Designing a minibinder against an SRPBCC family protein

The target is an SRPBCC family protein from the Terrabacteria group.

Target sequence: MAHVEKSIEVEKPVDQVYAQWTQFEDFPKFMGNVEEVRQLDDKHLEWKAKVAGTERRWKAEIVEQKPNQVIAWRATTGDKNQGKVEFQPIDGRTMVRLALDYDPPAGIAGEAGDKLVQATPRSVEEDLKRFKQFIEQRPAPTGKWSGEIQSGQVRK

Starting binder sequence: MFLLFILISAAADVAKAKKLYKENPGNEEYRRMYEESKKSFNSIVDNGLDSEDLKDLGIAMRKYLFQ

Predicted complex (target, then binder):
């Protein structure tokens, strides 16, 4: 698996940043390629994206969630990938750190492998910037999931 | 990152379909799957990417996938 980590500082308190991230069904509002996200239950999500007339769907499971601290997930359909987003308060602002693990396509090497290494951190950074821009221009979100999920189990 | 993962997934589809067809060259279903996967991947590379880094990656992937 390949690994990437990127951070961005968001000019909002940690409770607001975390609350917005947990509103997964809002992602289409700032991620233009994401058409719909459906939260099926407390830890299962279905994502739908459309790019150049091509529709892609996948499901994910939240495997760790602690209020104002962390959300971690894994893909449950398709190619293996997993991710973790962490939130750290900094003087009324929030550092958001996103870590992802994914499988490169089979047979990708040489120039394509080099370009994958170059493009991955920038692509992650671009999406973090879209999230930052979205939340910084909005009032506080009204929906917030405050439960915990640890080792795949929902806790109240 | 969503565009990146969509590109990676489309490339993986081409690689899988290519292997199936090359291992079974008389199989019309595998040939159709391979052609459809190539068409989908090419549409993403040609029309769906919004940064030079992603475009460069898609072009480079195409060279390796379509050999």
């Amino acid at each position: 698996m390949a690994h990437v980590e990127k951070s961005i500082e968001v000019e909002k308190p940690v409770d607001q940043v975390y609350a917005q991230w947990t509103q997964f069904e809002d992602f289409p509002k700032f991620m233009g390629n994401v058409e719909e996200v459906r939260q099926l239950d407390d830890k299962h999500l279905e994502w739908k994206a459309k790019v150049a007339g091509t529709e892609r769907r996948w499901k994910a499971e939240i495997v760790e969630q602690k209020p104002n601290q962390v959300i971690a997930w894994r893909a449950t359909t398709g190619d293996k990938n997993q991710g973790k987003v962490e939130f750290q308060p900094i003087d009324g602002r929030t550092m958001v750190r996103l870590a992802l693990d994914y499988d490169p396509p089979a047979g990708i090497a040489g120039e394509a492998g080099d370009k994958l290494v170059q493009a991955t951190p920038r692509s992650v950074e671009e999406d973090l910037k879209r999230f930052k821009q979205f939340i910084e221009q909005r009032p506080a979100p009204t929906g917030k999931w405050s439960g915990e999920i640890q080792s795949g189990q929902v806790r109240k | 990152m969503f565009l990146l993962f969509i590109l990676i997934s489309a490339a993986a589809d081409v690689a899988k379909a290519k292997k199936l067809y090359k291992e079974n060259p008389g199989n019309e279903e595998y040939r159709r799957m391979y052609e459809e996967s190539k068409k989908s991947f090419n549409s993403i590379v040609d029309n769906g990417l919004d940064s030079e880094d992603l475009k460069d990656l898609g072009i480079a992937m195409r060279k390796y996938l379509f050999q």

Every structure and every effect on binding described here comes from computation, not from an experiment.

Is the binder swap A12K affinity-enhancing, affinity-reducing or affinity-neutral? Prediction: affinity-enhancing. In the binder's first helix, A12 touches only target P105. The longer lysine also reaches target D79, D103 and P104, and hydrogen-bonds to the D103 backbone. A positive side chain plausibly suits this acidic patch, although binder K16 loses its salt bridge to D79. This variant becomes the parent, the best design so far, on which further swaps are made.

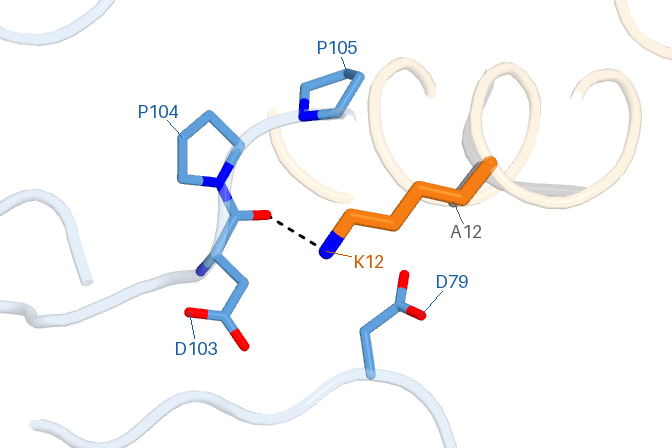
A12K beside target D79, D103, P104 and P105, with the old side chain gray, the new one orange and target residues blue. Dashes in these pictures mark polar contacts in a single prediction; the discussion ignores those that don't recur across predictions.

If the S9E variant were made, would it lose grip on the target? Prediction: yes, its grip would loosen. S9, in the first helix, hydrogen-bonds to target R56. Glutamate gives up that bond and rests against target W58 without forming a salt bridge to the arginine, so a nearby opposite charge does not guarantee a pairing. The parent keeps S9.

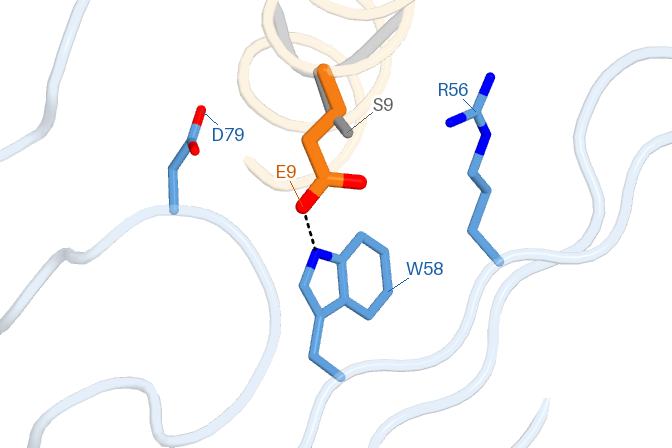
S9E with target R56, W58 and D79.

How does D50L change affinity for the target? Prediction: it probably lowers it. From the loop before the binder's third helix, D50 forms a salt bridge with target R130. Leucine has no charge to offer and finds no lasting contact in exchange, which likely explains the drop. D50 stays.

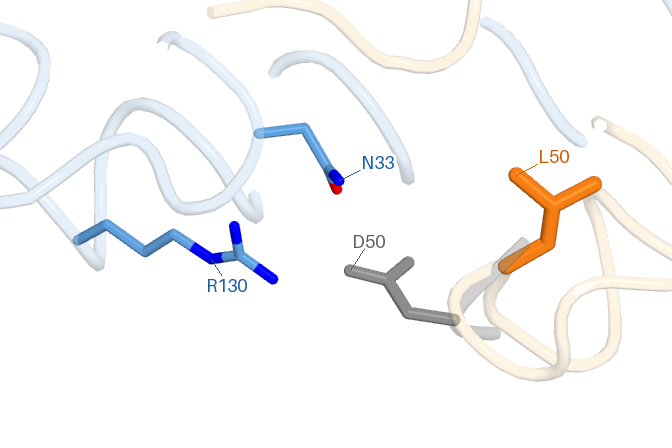
D50L with target N33 and R130.

After M1G, does the binder hold the target more or less avidly? Prediction: apparently neither; binding looks unchanged. The N-terminal methionine lies against target L98, L100, V124 and D127. Glycine loses that packing but makes backbone hydrogen bonds to target S123 and D127, suggesting that the main chain matters more here than the side chain. The parent keeps M1.

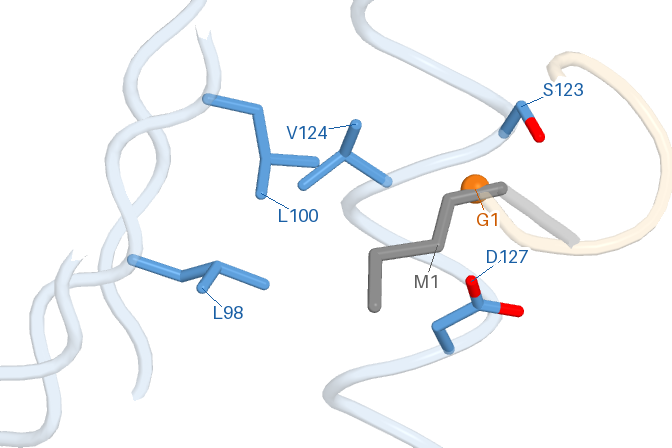
M1G with target L98, L100, S123, V124 and D127.

Does F2Y+L57I+A60I enhance affinity, reduce it or leave it alone? Prediction: it reduces it greatly. In the parent, first-helix F2 nestles among target M31, V34, W47 and W58. On the third helix, L57 meets target K115 and L116, and A60 meets target E111 and A112. The variant cannot be placed reliably on the target, so its contacts are unknown. A hydroxyl in a greasy pocket or branching at close contacts could be responsible, but no swap can be singled out. None is kept.

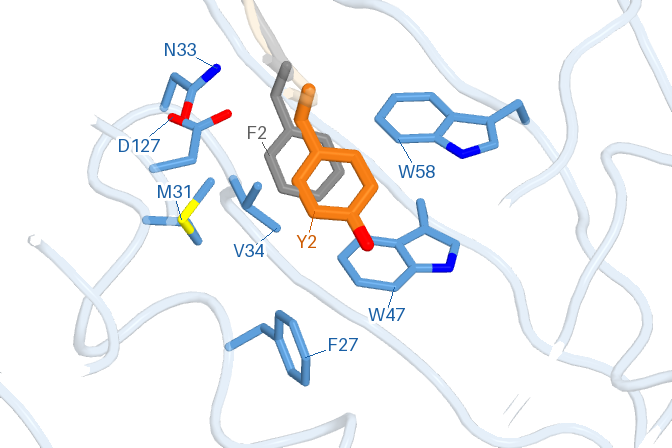
F2Y with target F27, M31, V34, W47 and W58.

Would I6S loosen the binder's grip? Prediction: no, its grip stays about the same. I6, in the first helix, leans on target V51 and R56, whereas serine only grazes these two and target A49. The isoleucine's hydrophobic bulk therefore seems to add little. The parent is unchanged.

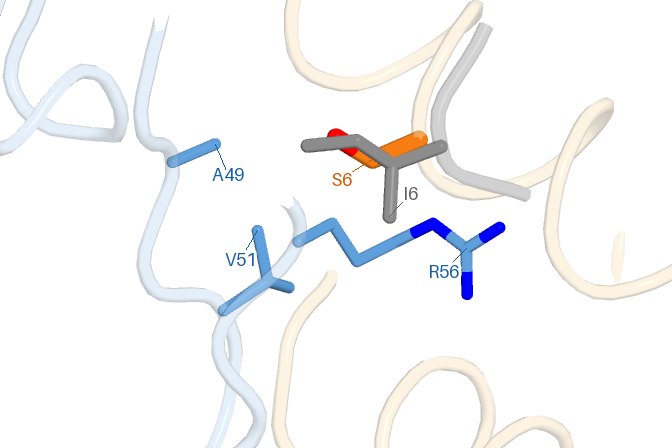
I6S with target A49, V51 and R56.

What does S43D+D53A+L57V do to affinity? Prediction: it probably lowers it. In the second helix, position 43 loses its hydrogen bond to the backbone of target A52. In the third, position 53 loses its salt bridge to target R122 and most of its contact with A119, while V57 still meets target K115 and L116. The missing polar bonds are plausible causes, though the effects cannot be separated. All three swaps are dropped.

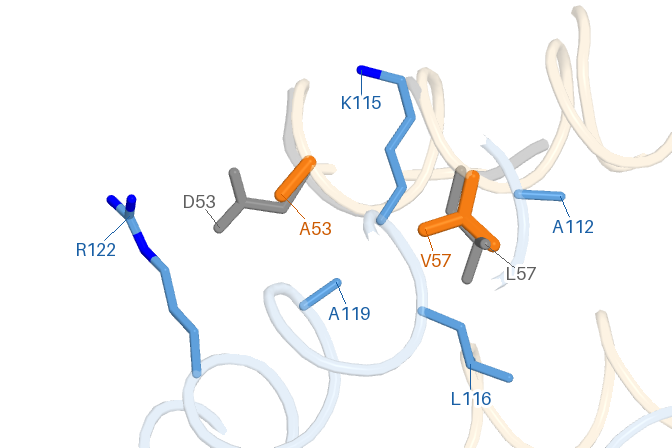
L57V and D53A with target K115, L116, A119 and R122.

With L57K, is binding more or less avid? Prediction: far less avid, it seems. Leucine lies against K115 and L116 on a target helix. Lysine touches target L116 and T120 and hydrogen-bonds to the backbone of K115, L116 and Q118, while contacts near the binder's N-terminus shift. The new bonds presumably cannot repay the cost of partly burying a charge. L57 stays.

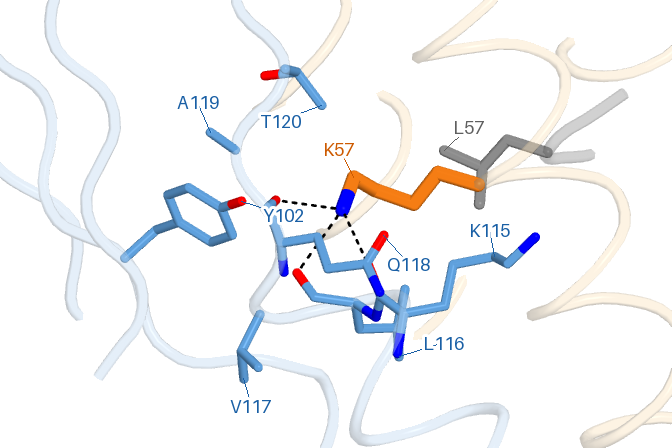
L57K with target K115, L116, Q118 and T120.

Is L57M affinity-enhancing, affinity-reducing or affinity-neutral? Prediction: affinity-reducing. Methionine keeps leucine's contacts with target K115 and L116 and adds A119, while binder Y64 loses a hydrogen bond to the backbone of target I108. These contacts do not clearly explain the decline; leucine's shape and lower flexibility may simply suit the site better. The swap is discarded.

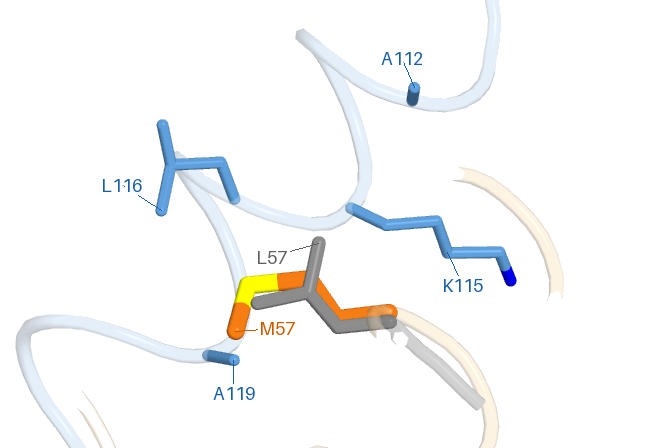
L57M with target A112, K115, L116 and A119.

If the Y64M variant were made, would it lose grip? Prediction: no, its grip would tighten. Near the end of the third helix, Y64 touches target G107 and I108 and hydrogen-bonds to the backbone of A106, G107 and I108. Methionine retains only the packing against I108. Farther off, binder F2 gains contact with target F27 and a backbone hydrogen bond to D127. A flexible nonpolar side chain may let the whole binder settle better. Y64M joins A12K in the parent.

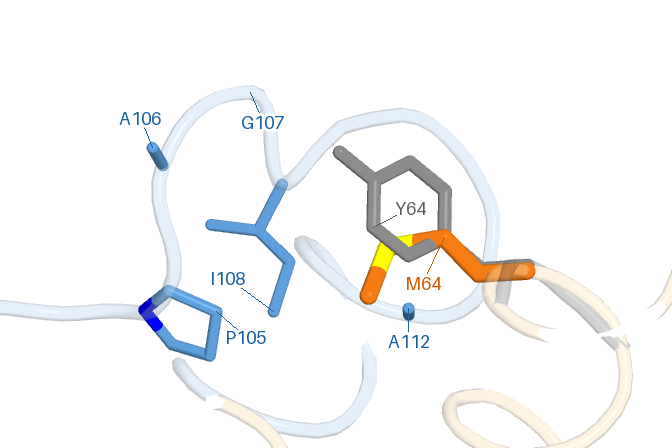
Y64M with target A106, G107, I108 and A112.

How does A10P+L54F+D56N change affinity? Prediction: it probably lowers it sharply. First-helix P10 presses on target R56, which alanine only brushes. On the third helix, F54 gains packing against target A119 and S123, while N56 nearly lets go of target K115. Binder M1 and F2 also lose contacts. Proline tends to disrupt helices and is a natural suspect, but its effect is not isolated. The parent takes none of these swaps.

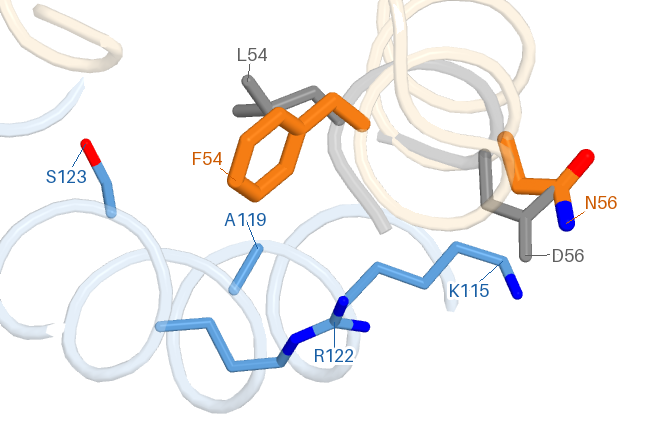
L54F and D56N with target K115, A119, R122 and S123.

After K12Q, does the binder bind more or less avidly? Prediction: much less avidly, it seems. In this parent, K12 forms a salt bridge with target D79. Glutamine keeps the hydrogen bond to the target D103 backbone but loses that bridge and the packing against D103 and P104. Charge at position 12 appears important, even though binder K16 picks up a bridge to D79. K12 stays.

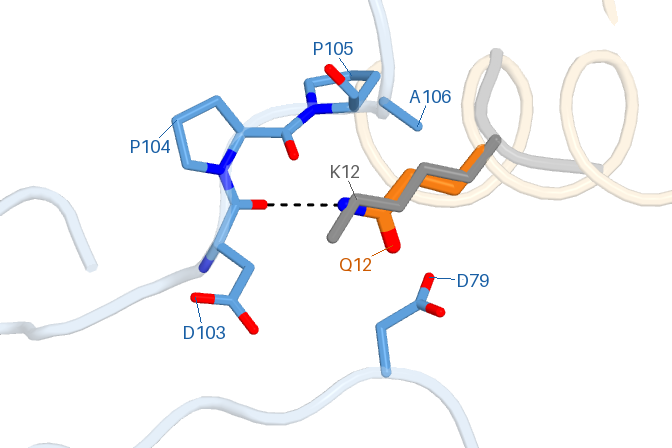
K12Q with target D79, D103, P104 and P105.

Would you class A60W as enhancing, reducing or neutral for affinity? Prediction: strongly reducing. A60, in the third helix, sits against target E111 and A112. Tryptophan adds contact with target K115, but the salt bridge from binder K63 to target E111 disappears. The large ring probably crowds a place where the two helices approach closely. The parent keeps alanine.

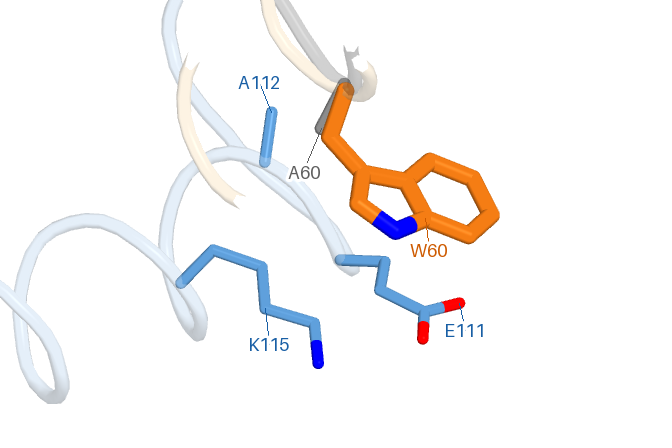
A60W with target E111, A112 and K115.

Would S9R cost the binder its grip? Prediction: no, the grip is about the same. Arginine trades serine's hydrogen bond to target R56 for a salt bridge with target D79. The exchange may roughly balance, unlike S9E, which gives up the same bond with no bridge in return. S9 remains.

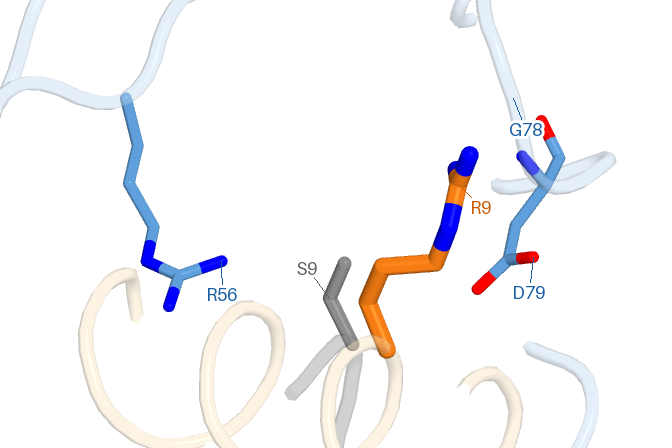
S9R with target R56, G78 and D79.

What happens to affinity with K12V? Prediction: it probably falls. Valine still touches target D79 and P105, but makes neither lysine's salt bridge to D79 nor its hydrogen bond to the D103 backbone. This again suggests a preference for a long, positive side chain, though the contacts do not explain why valine costs less than glutamine. Lysine is retained.

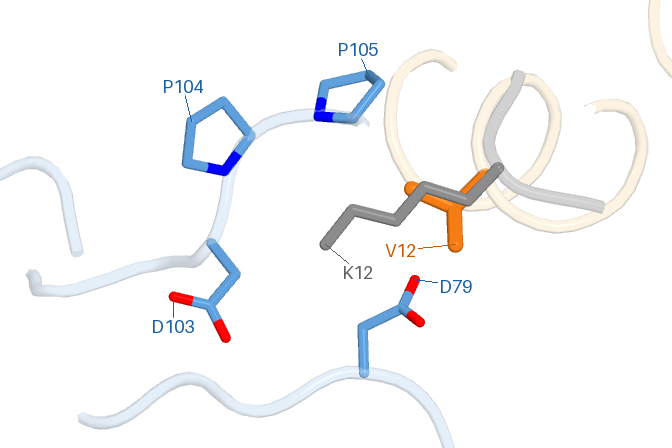
K12V with target D79, D103, P104 and P105.

Does K63D make binding more or less avid? Prediction: less avid, it seems. K63, on the third helix, pairs with target E111. Aspartate makes no stable target contact, and binder S9 also loses its hydrogen bond to target R56. Reversing the charge opposite a glutamate is the likely cause. K63 stays.

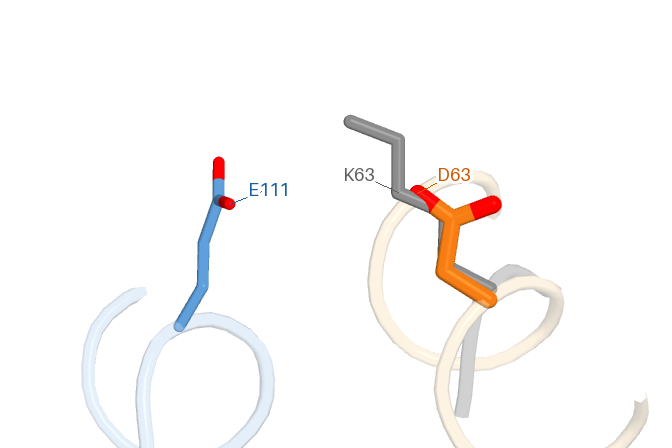
K63D with target E111.

Is M1N affinity-enhancing, affinity-reducing or affinity-neutral? Prediction: about neutral. Asparagine leaves methionine's place beside target L98, L100 and V124 to lie against N33 and R130 and hydrogen-bond to the G32 backbone. Its own backbone still bonds to target D127. As with glycine, the methionine side chain looks replaceable, but the swap is not adopted.

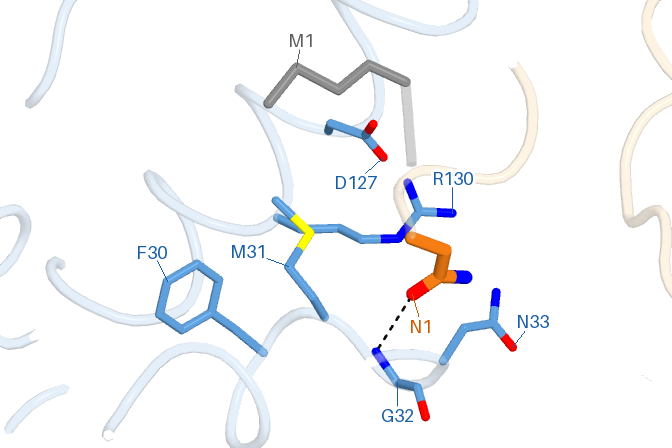
M1N with target G32, N33, D127 and R130, the old binder laid onto the new pose.

If the I6T+A15Q+K16R variant were made, would it lose grip? Prediction: no, it would hold tighter. All three swaps lie in the first helix. T6 preserves isoleucine's contacts with target V51 and R56. In the parent, A15 and K16 have no lasting target contact; now Q15 touches target P105 and A106 and hydrogen-bonds to the A106 backbone, and R16 forms a salt bridge with target D79. Binder K12 loses some packing. The wider polar interface may explain the gain, though no single swap can claim it. All three enter the parent.

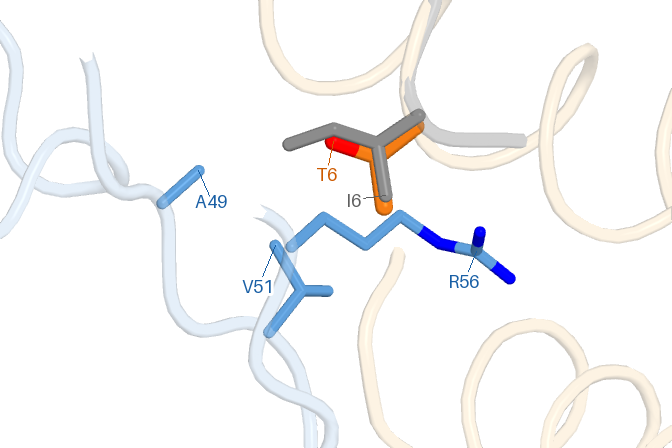
I6T with target A49, V51 and R56.

How does S40N change affinity? Prediction: it probably leaves it unchanged. S40, in the second helix, hydrogen-bonds to target T54, and asparagine rests against that residue instead. Either contact seems to serve, and the parent keeps S40.

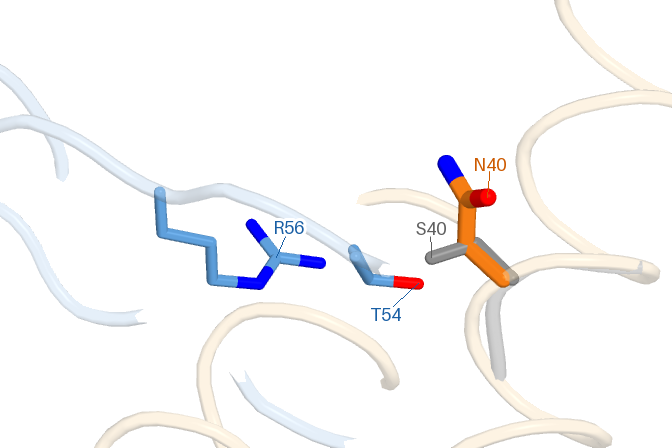
S40N with target T54 and R56.

The best design overall is A12K+Y64M+I6T+A15Q+K16R. It is predicted to bind far better than the starting binder, and its interface is modelled with confidence.

Final binder sequence: MFLLFTLISAAKDVQRAKKLYKENPGNEEYRRMYEESKKSFNSIVDNGLDSEDLKDLGIAMRKMLFQ

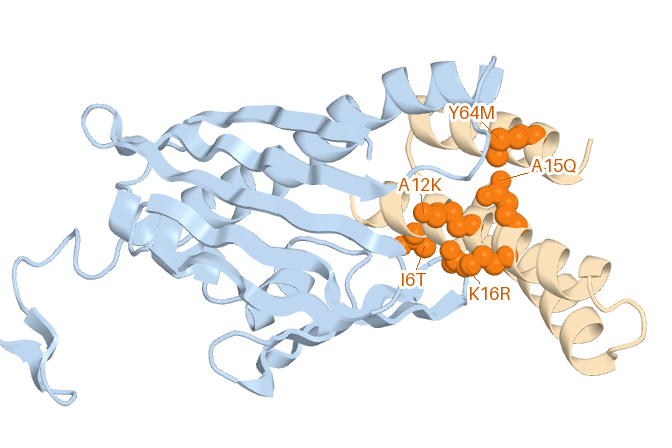
The whole final complex, with the target pale blue, the binder pale orange and side chains that differ from the start as orange spheres.

The predictions favor a binder whose first helix begins with nonpolar side chains and continues with polar ones. Binder F2 sits among target F27, M31, V34, W47 and W58, supported by L3, L4, F5 and I8, although none of these is varied alone. Positions 1 and 6 tolerate smaller or polar residues. Farther along, lysine is favored at position 12, facing target D79 and the D103 backbone. Binder Q15 and R16, favored as a set with T6, extend that patch, while S9 and D13 engage target R56.

On the third helix, the predictions favor a snug nonpolar fit: leucine at 57, a small alanine at 60 and methionine over tyrosine at 64. Around these, binder D50, D53 and K63 pair with target R130, R122 and E111, respectively. The predictions argue against removing or reversing those charges, neutralizing position 12, or placing glutamate at 9, lysine at 57 or a bulky ring at 60. Less certainly, they also discourage proline within the first helix.